# Reading a nanobody interface on tRNA-acetylating toxin 3

The starting design was a nanobody modelled against bacterial tRNA-acetylating toxin 3, resting on a largely helical, hydrophobic surface. All structures and binding outcomes here were computed rather than measured.

Target sequence: MMFTDWHEAAIGKTHNRMNFDCGDADLNQFLQRHARQNHEKGTTKTYVALDNSDVTRIHGFYSVSPASLIYAQVPGAISKGLGRYDVPVFRLGRLAVDKSMQGQGLGAQLLLSAGKRCIQAALQVGGVALLIDAKNKQVCDWYKGFGAVPLNDQPLSLLLSFKTLYAALSASGRL

Starting nanobody: QVQLQESGGGLVQAGGSLRLSCAASGNLRSLGVIGWYRQAPGKEREFVAAIFGRGLTFYADSVKGRFTISRDNAKNTVYLQMNSLKPEDTAVYYCASIDYDYWGQGTQVTVSS

The two are predicted to dock like this:
Amino acid sequence: MMFTDWHEAAIGKTHNRMNFDCGDADLNQFLQRHARQNHEKGTTKTYVALDNSDVTRIHGFYSVSPASLIYAQVPGAISKGLGRYDVPVFRLGRLAVDKSMQGQGLGAQLLLSAGKRCIQAALQVGGVALLIDAKNKQVCDWYKGFGAVPLNDQPLSLLLSFKTLYAALSASGRL
Amino acid sequence: QVQLQESGGGLVQAGGSLRLSCAASGNLRSLGVIGWYRQAPGKEREFVAAIFGRGLTFYADSVKGRFTISRDNAKNTVYLQMNSLKPEDTAVYYCASIDYDYWGQGTQVTVSS
């Protein structure tokens, strides 16, 4: 059964960042110390999954920012039909789920939500994929399960095409 | 190129169950969104269910609570478990890679009253 009793918001000062624990110290520290400041500066944008009953409680979060790749880095499945210019993408720099909520489908829902947000931005400014830098093979395999493919030159850096994300959004009625 | 092959269709009485299988030649793990569609005679093809990764599933309203989609990457197969079947579920069922537009040839499901 998938957990659905949550809503998304931009990170704000009333959200309980200090009690969040996804099991990764760097991700915890980012949420606690950097996410809101970077969001306000515009260097990366952070969105949180808040409990519907306790709107200060963060169940998970993701962070996104614009990025660009050299054409040669982009696998043919994504670069087909594009000109041979730098490829505009959005970096999904962070995606994390609190330990208490792991294994209930929230991570996949946040991935889809990040995709929707970035696709909507791409309607105004361009962009064809999410760029994901996986920290290890386990995380990499998790993203590959959603159809992400590695960059030609960096096996732990993955692209998840907007074609795939749009298909998932369309199938779910979330467009 | 990935090829998709459906199996498990057949004739079943109303209220019965069937499990459809969609086997892929090629790497099913690289396909992000896999789904099932159906087409009854004289009607347009309609969405039934889809799975994104291993955990996020979607269903048409007409099948919610009766049908379950699942994915077994080790067996390179997607399943559609169909319970409480109705005559209105009679159709050819197609497995598809929704994001890459690969389609199987279909399997017939007939639900008799």
């Amino acid at each position: 059964m998938m957990f659905t009793d949550w809503h998304e918001a931009a990170i704000g000062k009333t959200h309980n960042r200090m009690n969040f624990d996804c099991g990764d110290a760097d991700l915890n520290q980012f949420l606690q110390r950097h996410a809101r400041q970077n969001h306000e500066k515009g260097t990366t944008k952070t969105y949180v999954a808040l409990d519907n009953s306790d709107v200060t409680r963060i169940h998970g979060f993701y962070s996104v920012s614009p990025a660009s790749l050299i054409y040669a880095q982009v696998p043919g499945a994504i670069s087909k039909g594009l000109g041979r210019y730098d490829v505009p993408v959005f970096r999904l720099g962070r995606l994390a789920v609190d330990k208490s909520m792991q294994g209930q489908g929230l991570g996949a829902q946040l991935l889809l939500s990040a995709g929707k947000r970035c696709i909507q931005a791409a309607l105004q400014v361009g962009g064809v994929a999410l760029l994901i830098d996986a920290k290890n093979k386990q995380v990499c395999d998790w993203y590959k399960g959603f159809g992400a493919v590695p960059l030609n030159d960096q096996p732990l850096s993955l692209l998840l095409s907007f074609k795939t994300l749009y298909a998932a959004l369309s199938a779910s009625g979330r467009l | 190129q990935v090829q998709l092959q459906e199996s498990g269709g057949g004739l079943v009485q109303a209220g019965g169950s069937l499990r459809l299988s969609c086997a892929a030649s090629g790497n099913l793990r690289s396909l992000g969104v896999i789904g099932w569609y159906r087409q009854a005679p004289g009607k347009e093809r309609e969405f039934v269910a889809a799975i994104f990764g291993r955990g996020l599933t979607f269903y048409a309203d007409s099948v919610k609570g009766r049908f379950t989609i699942s994915r077994d990457n080790a067996k390179n197969t997607v399943y559609l478990q169909m319970n409480s079947l109705k005559p209105e579920d009679t159709a050819v069922y197609y497995c598809a890679s929704i994001d890459y537009d690969y389609w199987g040839q279909g399997t017939q499901v007939t639900v008799s009253s």

Numbering runs sequentially along each chain, without an antibody scheme. In the binder's CDR2 loop, Phe52 lay against target Leu111, Leu112, Phe146 and Ala168. Binder Leu56 covered target Met2, Ala108, Gln109 and Leu112, while binder Phe58 met target Leu112, Ala171 and Ser172.

The binder also lined the target helix running from Lys163 to Ser172. CDR1 residue Val33 touched Ala167 and Ala168, and framework Phe47 touched Ala171. From CDR3, Ile98 met Ala167, and Asp99 lay against Lys163 and Thr164, hydrogen bonding to the latter.

Each candidate carried one binder substitution and was compared with the current lead, initially this design.

## CDR3, the hydrophobic patch and CDR1

The Tyr100Pro variant showed far poorer predicted binding. The CDR3 tyrosine had only grazed target Thr164, yet with proline no reliable placement of the binder emerged. Proline restricts the backbone and lacks an amide hydrogen, so it may have distorted the loop carrying Asp99.

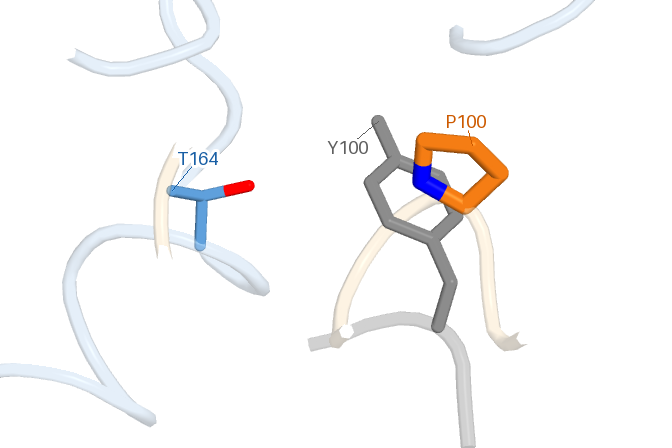
Tyr100Pro beside target Thr164, with the old side chain gray, the new one orange and target residues blue. These views use one predicted model apiece and draw its polar contacts as dashes; the text counts only contacts that most of the models share.

With Phe52Trp, the target was predicted to be held more tightly. Tryptophan kept this CDR2 position's contacts with target Leu111, Leu112, Phe146 and Ala168, reached Thr164 and Leu165, and hydrogen bonded to the Phe146 backbone. The larger indole probably filled the hydrophobic patch better while offering an NH donor that phenylalanine lacks. This candidate became the current lead.

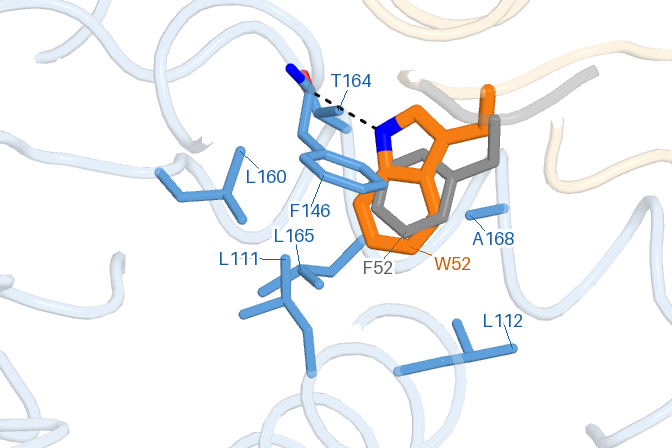
Phe52Trp among target Leu111, Leu112, Phe146, Thr164, Leu165 and Ala168.

Predicted binding fell sharply with Val33Lys. Valine in CDR1 had rested on target Ala167 and Ala168, whereas the lysine variant had no dependable docked arrangement. A long, charged side chain was probably hard to accommodate against these small nonpolar residues.

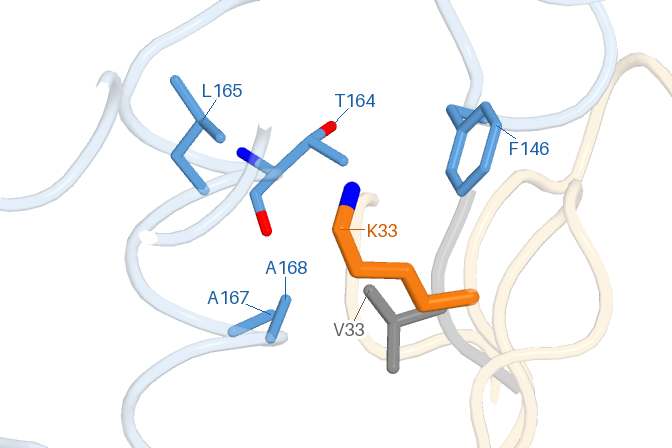
Val33Lys near target Ala167 and Ala168, with the variant overlaid on the earlier pose.

When Ile34Met was applied, the modelled association strengthened. Neither side chain at this CDR1 position made lasting contact with the target. However, binder Ser30 gained a hydrogen bond to the backbone of target Lys144 and packed against Gly147. The effect was presumably indirect, perhaps through a change in how the loop was supported. Met34 joined Trp52 in the current lead.

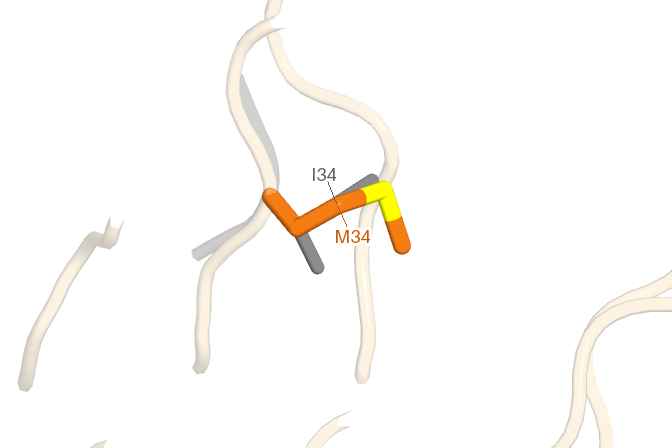
Ile34Met, with no target residue close enough to be drawn.

For Ile98Leu, the computed verdict was no real difference. Isoleucine in CDR3 had packed against target Ala167, while leucine only skimmed Ala167 and Ala171. Similar size and hydrophobicity may have made the two nearly interchangeable. The current lead kept isoleucine.

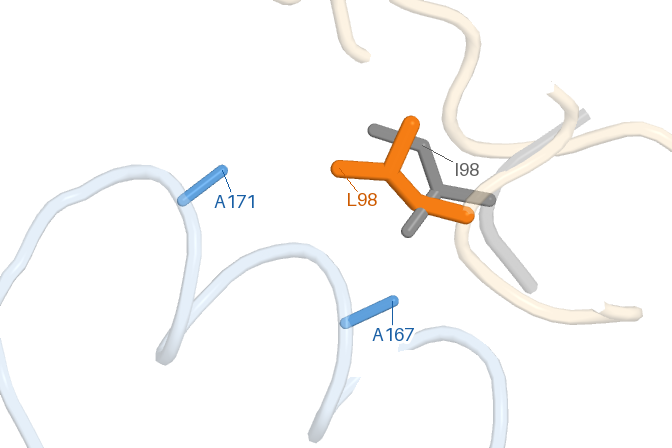
Ile98Leu beside target Ala167 and Ala171.

Once the reversal Trp52Phe was made, the predicted interaction was undermined. Phenylalanine retained the original hydrophobic contacts but gave up target Thr164, Leu165 and the bond to the Phe146 backbone. Binder Ser30 also lost its bond to target Lys144. Tryptophan's predicted advantage therefore held with Met34 present, and it stayed.

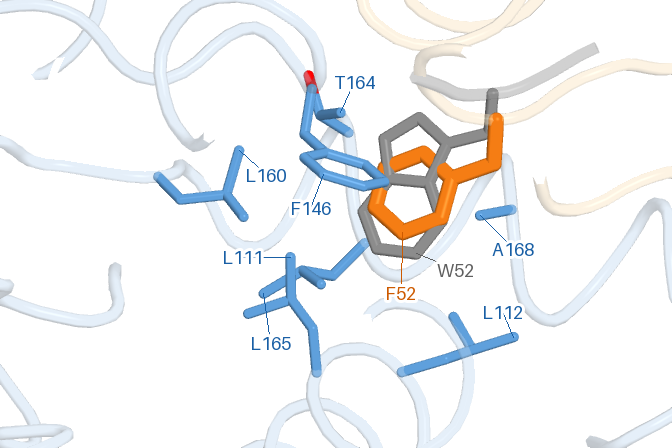
Trp52Phe among target Leu111, Leu112, Phe146, Thr164, Leu165 and Ala168.

## The flanks of the interface

The Phe58Thr variant showed much poorer computed binding. In the current lead, this CDR2 ring covered target Ala171 and Ser172. With threonine, the binder adopted a different pose, and position 58 met target Gly147 instead. A broad ring lying across small helix residues may have helped fix the binder's orientation, which a short polar side chain could not do.

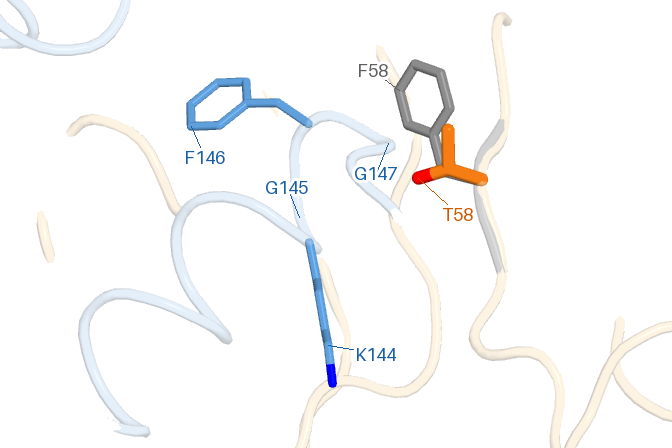
Phe58Thr near target Lys144, Gly145, Phe146 and Gly147, with the old binder overlaid on the new pose.

With Arg29Ser, the target was expected to be held about equally tightly. The CDR1 arginine had brushed target Ala77, and serine made no persistent contact. Binder Ser30 lost its bond to the target Lys144 backbone, suggesting that this bond alone did not explain the earlier benefit of Met34. The substitution was not carried forward.

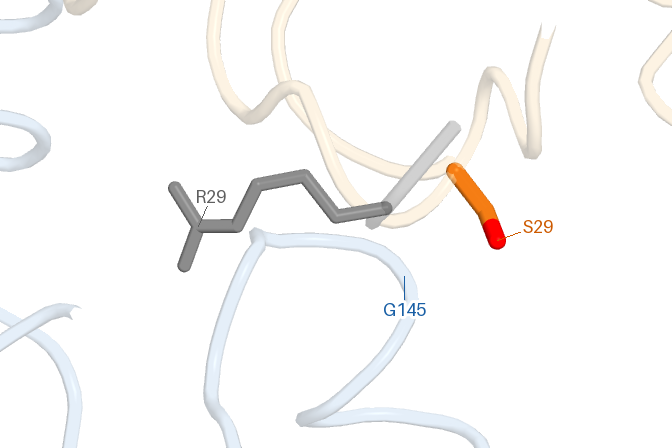
Arg29Ser near target Gly145, with the old binder overlaid on the new pose.

Modelled binding dropped steeply with Asp99Asn. Asparagine preserved this CDR3 position's packing and hydrogen bond with target Thr164 but lost contact with Lys163. Binder Trp52 also slipped away from Thr164. Since aspartate and asparagine are similar in shape, the likeliest explanation was the loss of negative charge beside the positive lysine.

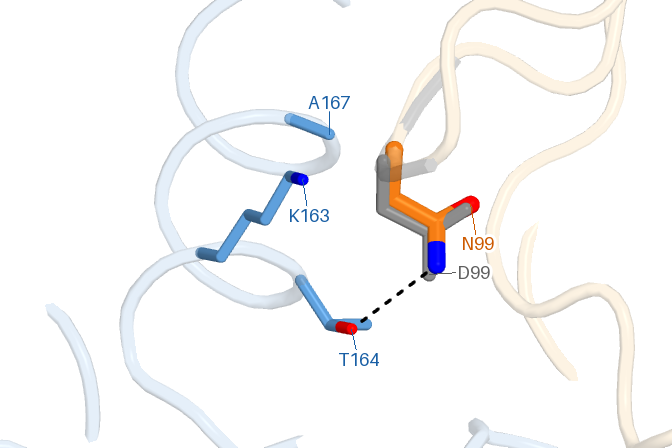
Asp99Asn beside target Lys163, Thr164 and Ala167.

When Leu56His was applied, the predicted association weakened greatly. The CDR2 leucine had been lying against target Met2, Ala108 and Leu112. Histidine instead met target Ala167, with the binder docked differently. Its polar ring probably suited the original nonpolar surface poorly.

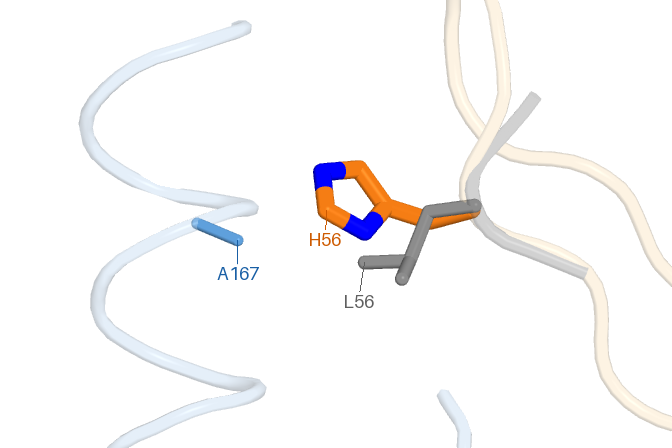
Leu56His near target Ala167, with the old binder overlaid on the new pose.

For Ile98Ser, the computed verdict was far worse. Isoleucine's packing on target Ala167 gave way to glancing contacts with Lys163 and Ala167. Leucine had also touched only lightly without a predicted penalty, so the contacts alone did not explain the difference. Hydrophobic bulk may have mattered here, possibly by supporting CDR3 itself.

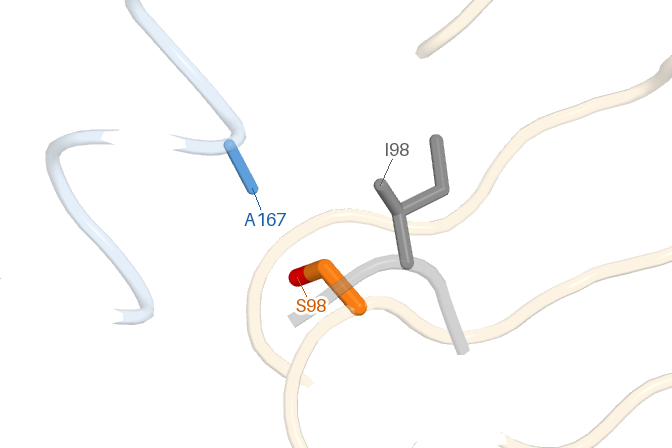
Ile98Ser beside target Ala167.

Once Val33Asn was made, the modelled interaction was severely undermined. Valine's contacts with target Ala167 and Ala168 were replaced by no trustworthy pose at all. Asparagine is uncharged and much shorter than lysine, so the two results together suggested that this spot disfavored polar side chains generally.

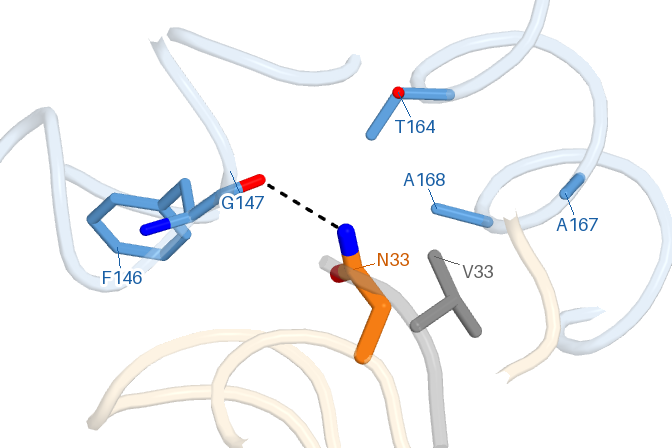
Val33Asn near target Phe146, Gly147, Thr164, Ala167 and Ala168.

## CDR2 and the adjoining CDR1 surface

The Gly55Ile variant showed better predicted binding. Glycine in CDR2 had scarcely reached target Met2, whereas isoleucine packed against both Met2 and Gly105. Binder Val33 also gained contact with target Thr164. The new side chain probably covered nonpolar surface that glycine had left exposed. Ile55 joined Trp52 and Met34 in the current lead.

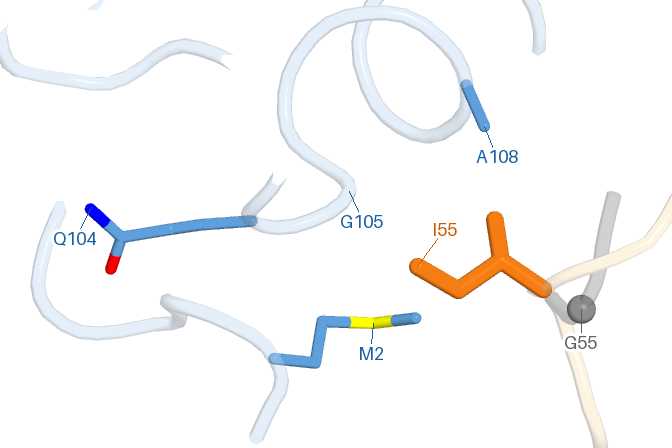
Gly55Ile beside target Met2, Gln104, Gly105 and Ala108.

With Gly32Glu, the target was predicted to be held far more weakly. Glutamate pressed against target Phe146, Gly147 and Thr164, which the CDR1 glycine had only brushed, and binder Leu56 and Phe58 gained contact with target Leu112. However, binder Val33 lost Thr164, and Asp99 lost both its Lys163 contact and its hydrogen bond to Thr164. A bulky, charged group in this tight space apparently displaced interactions more valuable than those it added.

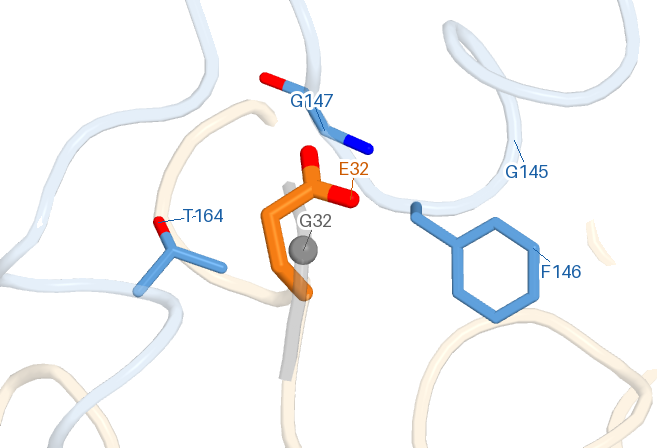
Gly32Glu against target Gly145, Phe146, Gly147 and Thr164.

Computed binding stayed roughly level with Ser30Tyr. By this stage, the CDR1 serine lay only lightly against target Gly147 and Val149. Tyrosine packed against target Ala77, and binder Arg29 picked up Val149. As with Arg29Ser, rearranging this peripheral stretch seemed to matter little. The current lead retained serine.

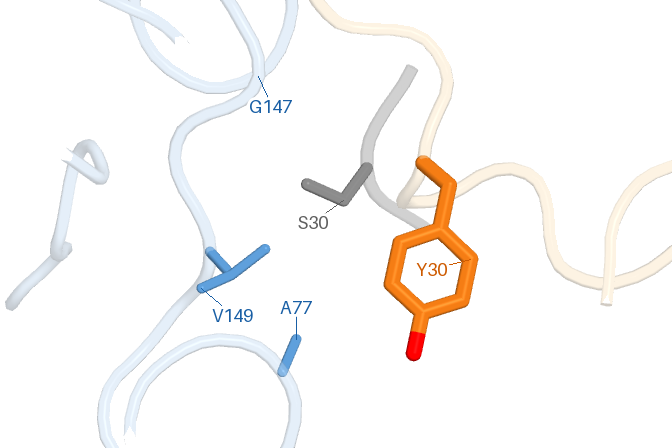
Ser30Tyr near target Ala77, Gly147 and Val149.

When Trp52Val was applied, the predicted association weakened drastically. Tryptophan's contacts in the current lead also extended to target Leu160. Valine retained only Phe146 and Ala168, losing Leu111, Leu112, Leu160, Thr164, Leu165 and the backbone hydrogen bond. Though hydrophobic, it was probably too small to span the patch.

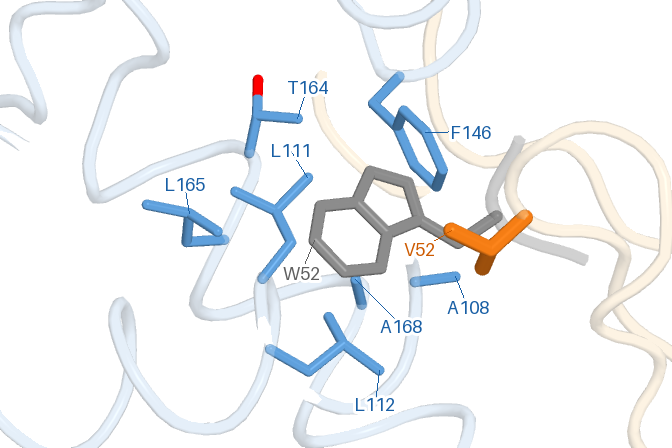
Trp52Val among target Leu111, Leu112, Phe146, Thr164, Leu165 and Ala168.

For Trp52Tyr, the computed verdict was worse. Tyrosine still hydrogen bonded to the target Phe146 backbone and touched Leu112, Phe146, Thr164 and Ala168, but it missed Leu111, Leu160 and Leu165. Binder Ile98 also lost target Ala167. An aromatic ring with a donor was therefore not sufficient, and tryptophan's advantage probably depended on its reach among the leucines.

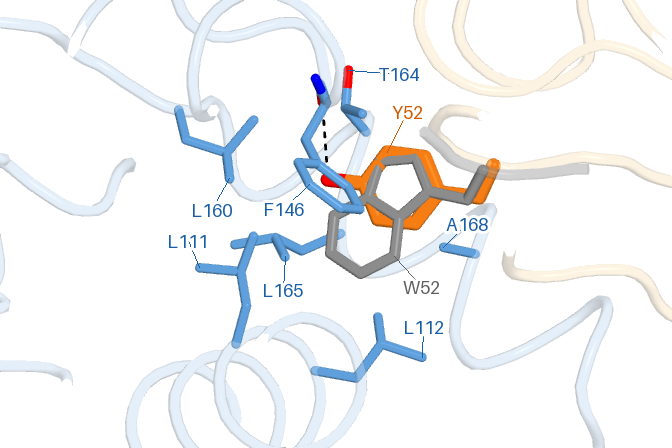
Trp52Tyr among target Leu111, Leu112, Phe146, Leu160, Thr164 and Leu165.

Once Leu56Ile was made, the predicted interaction was weakened. Both isomers packed against target Met2 and Ala108, but binder Val33 lost target Thr164, and Trp52 lost Leu160 and Thr164. Branching closer to the backbone may have nudged CDR2 and unsettled its neighbors. Taken with histidine, this suggested that shape mattered here as well as hydrophobicity. Leucine stayed.

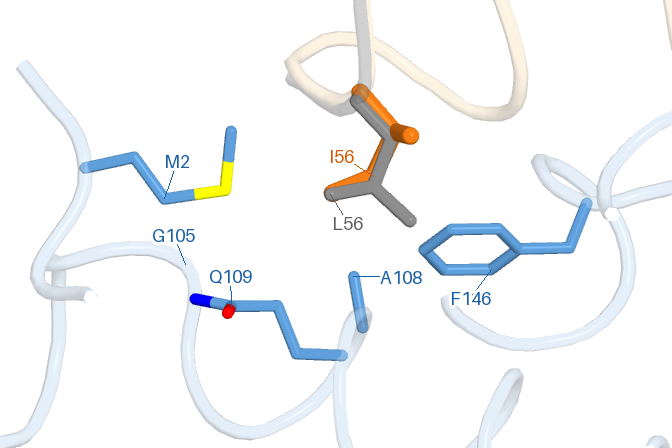
Leu56Ile beside target Met2, Gly105, Ala108, Gln109 and Phe146.

## The interface as a whole

The best design combined Ile34Met, Phe52Trp and Gly55Ile. It was predicted to bind far better than the start, with a confidently modelled interface.

Its sequence: QVQLQESGGGLVQAGGSLRLSCAASGNLRSLGVMGWYRQAPGKEREFVAAIWGRILTFYADSVKGRFTISRDNAKNTVYLQMNSLKPEDTAVYYCASIDYDYWGQGTQVTVSS

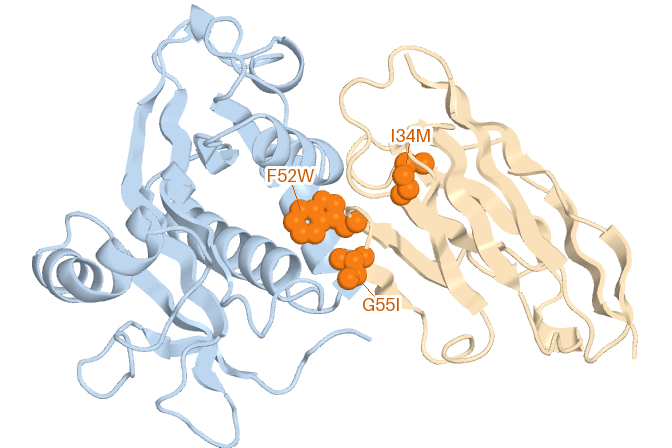
The whole final complex, with the target pale blue, the binder pale orange and the side chains changed from the start as orange spheres.

The predictions favored a large aromatic residue at binder position 52. Tryptophan spanned target Leu111, Leu112, Phe146, Leu160, Thr164, Leu165 and Ala168 while hydrogen bonding to the Phe146 backbone. Beside it, they favored isoleucine at 55 against target Met2 and Gly105, and leucine at 56 against Met2 and Ala108.

Along the target helix, the models preferred nonpolar cover: binder Val33 on Thr164, Ala167 and Ala168, isoleucine or leucine at 98 near Ala167, and Phe58 on Ala171 and Ser172. They also favored the negative charge of binder Asp99 beside target Lys163 and Thr164, and methionine at 34, away from the target. Binder Phe47, never varied, touched target Ala171, and Tyr100 finished against target Lys163. Binder positions 29 and 30 tolerated the changes tried.

The predictions argued against polar replacements at binder positions 33, 56, 58 and 98, smaller side chains at 52, isoleucine at 56, asparagine at 99, proline at 100, and glutamate in the narrow space at Gly32.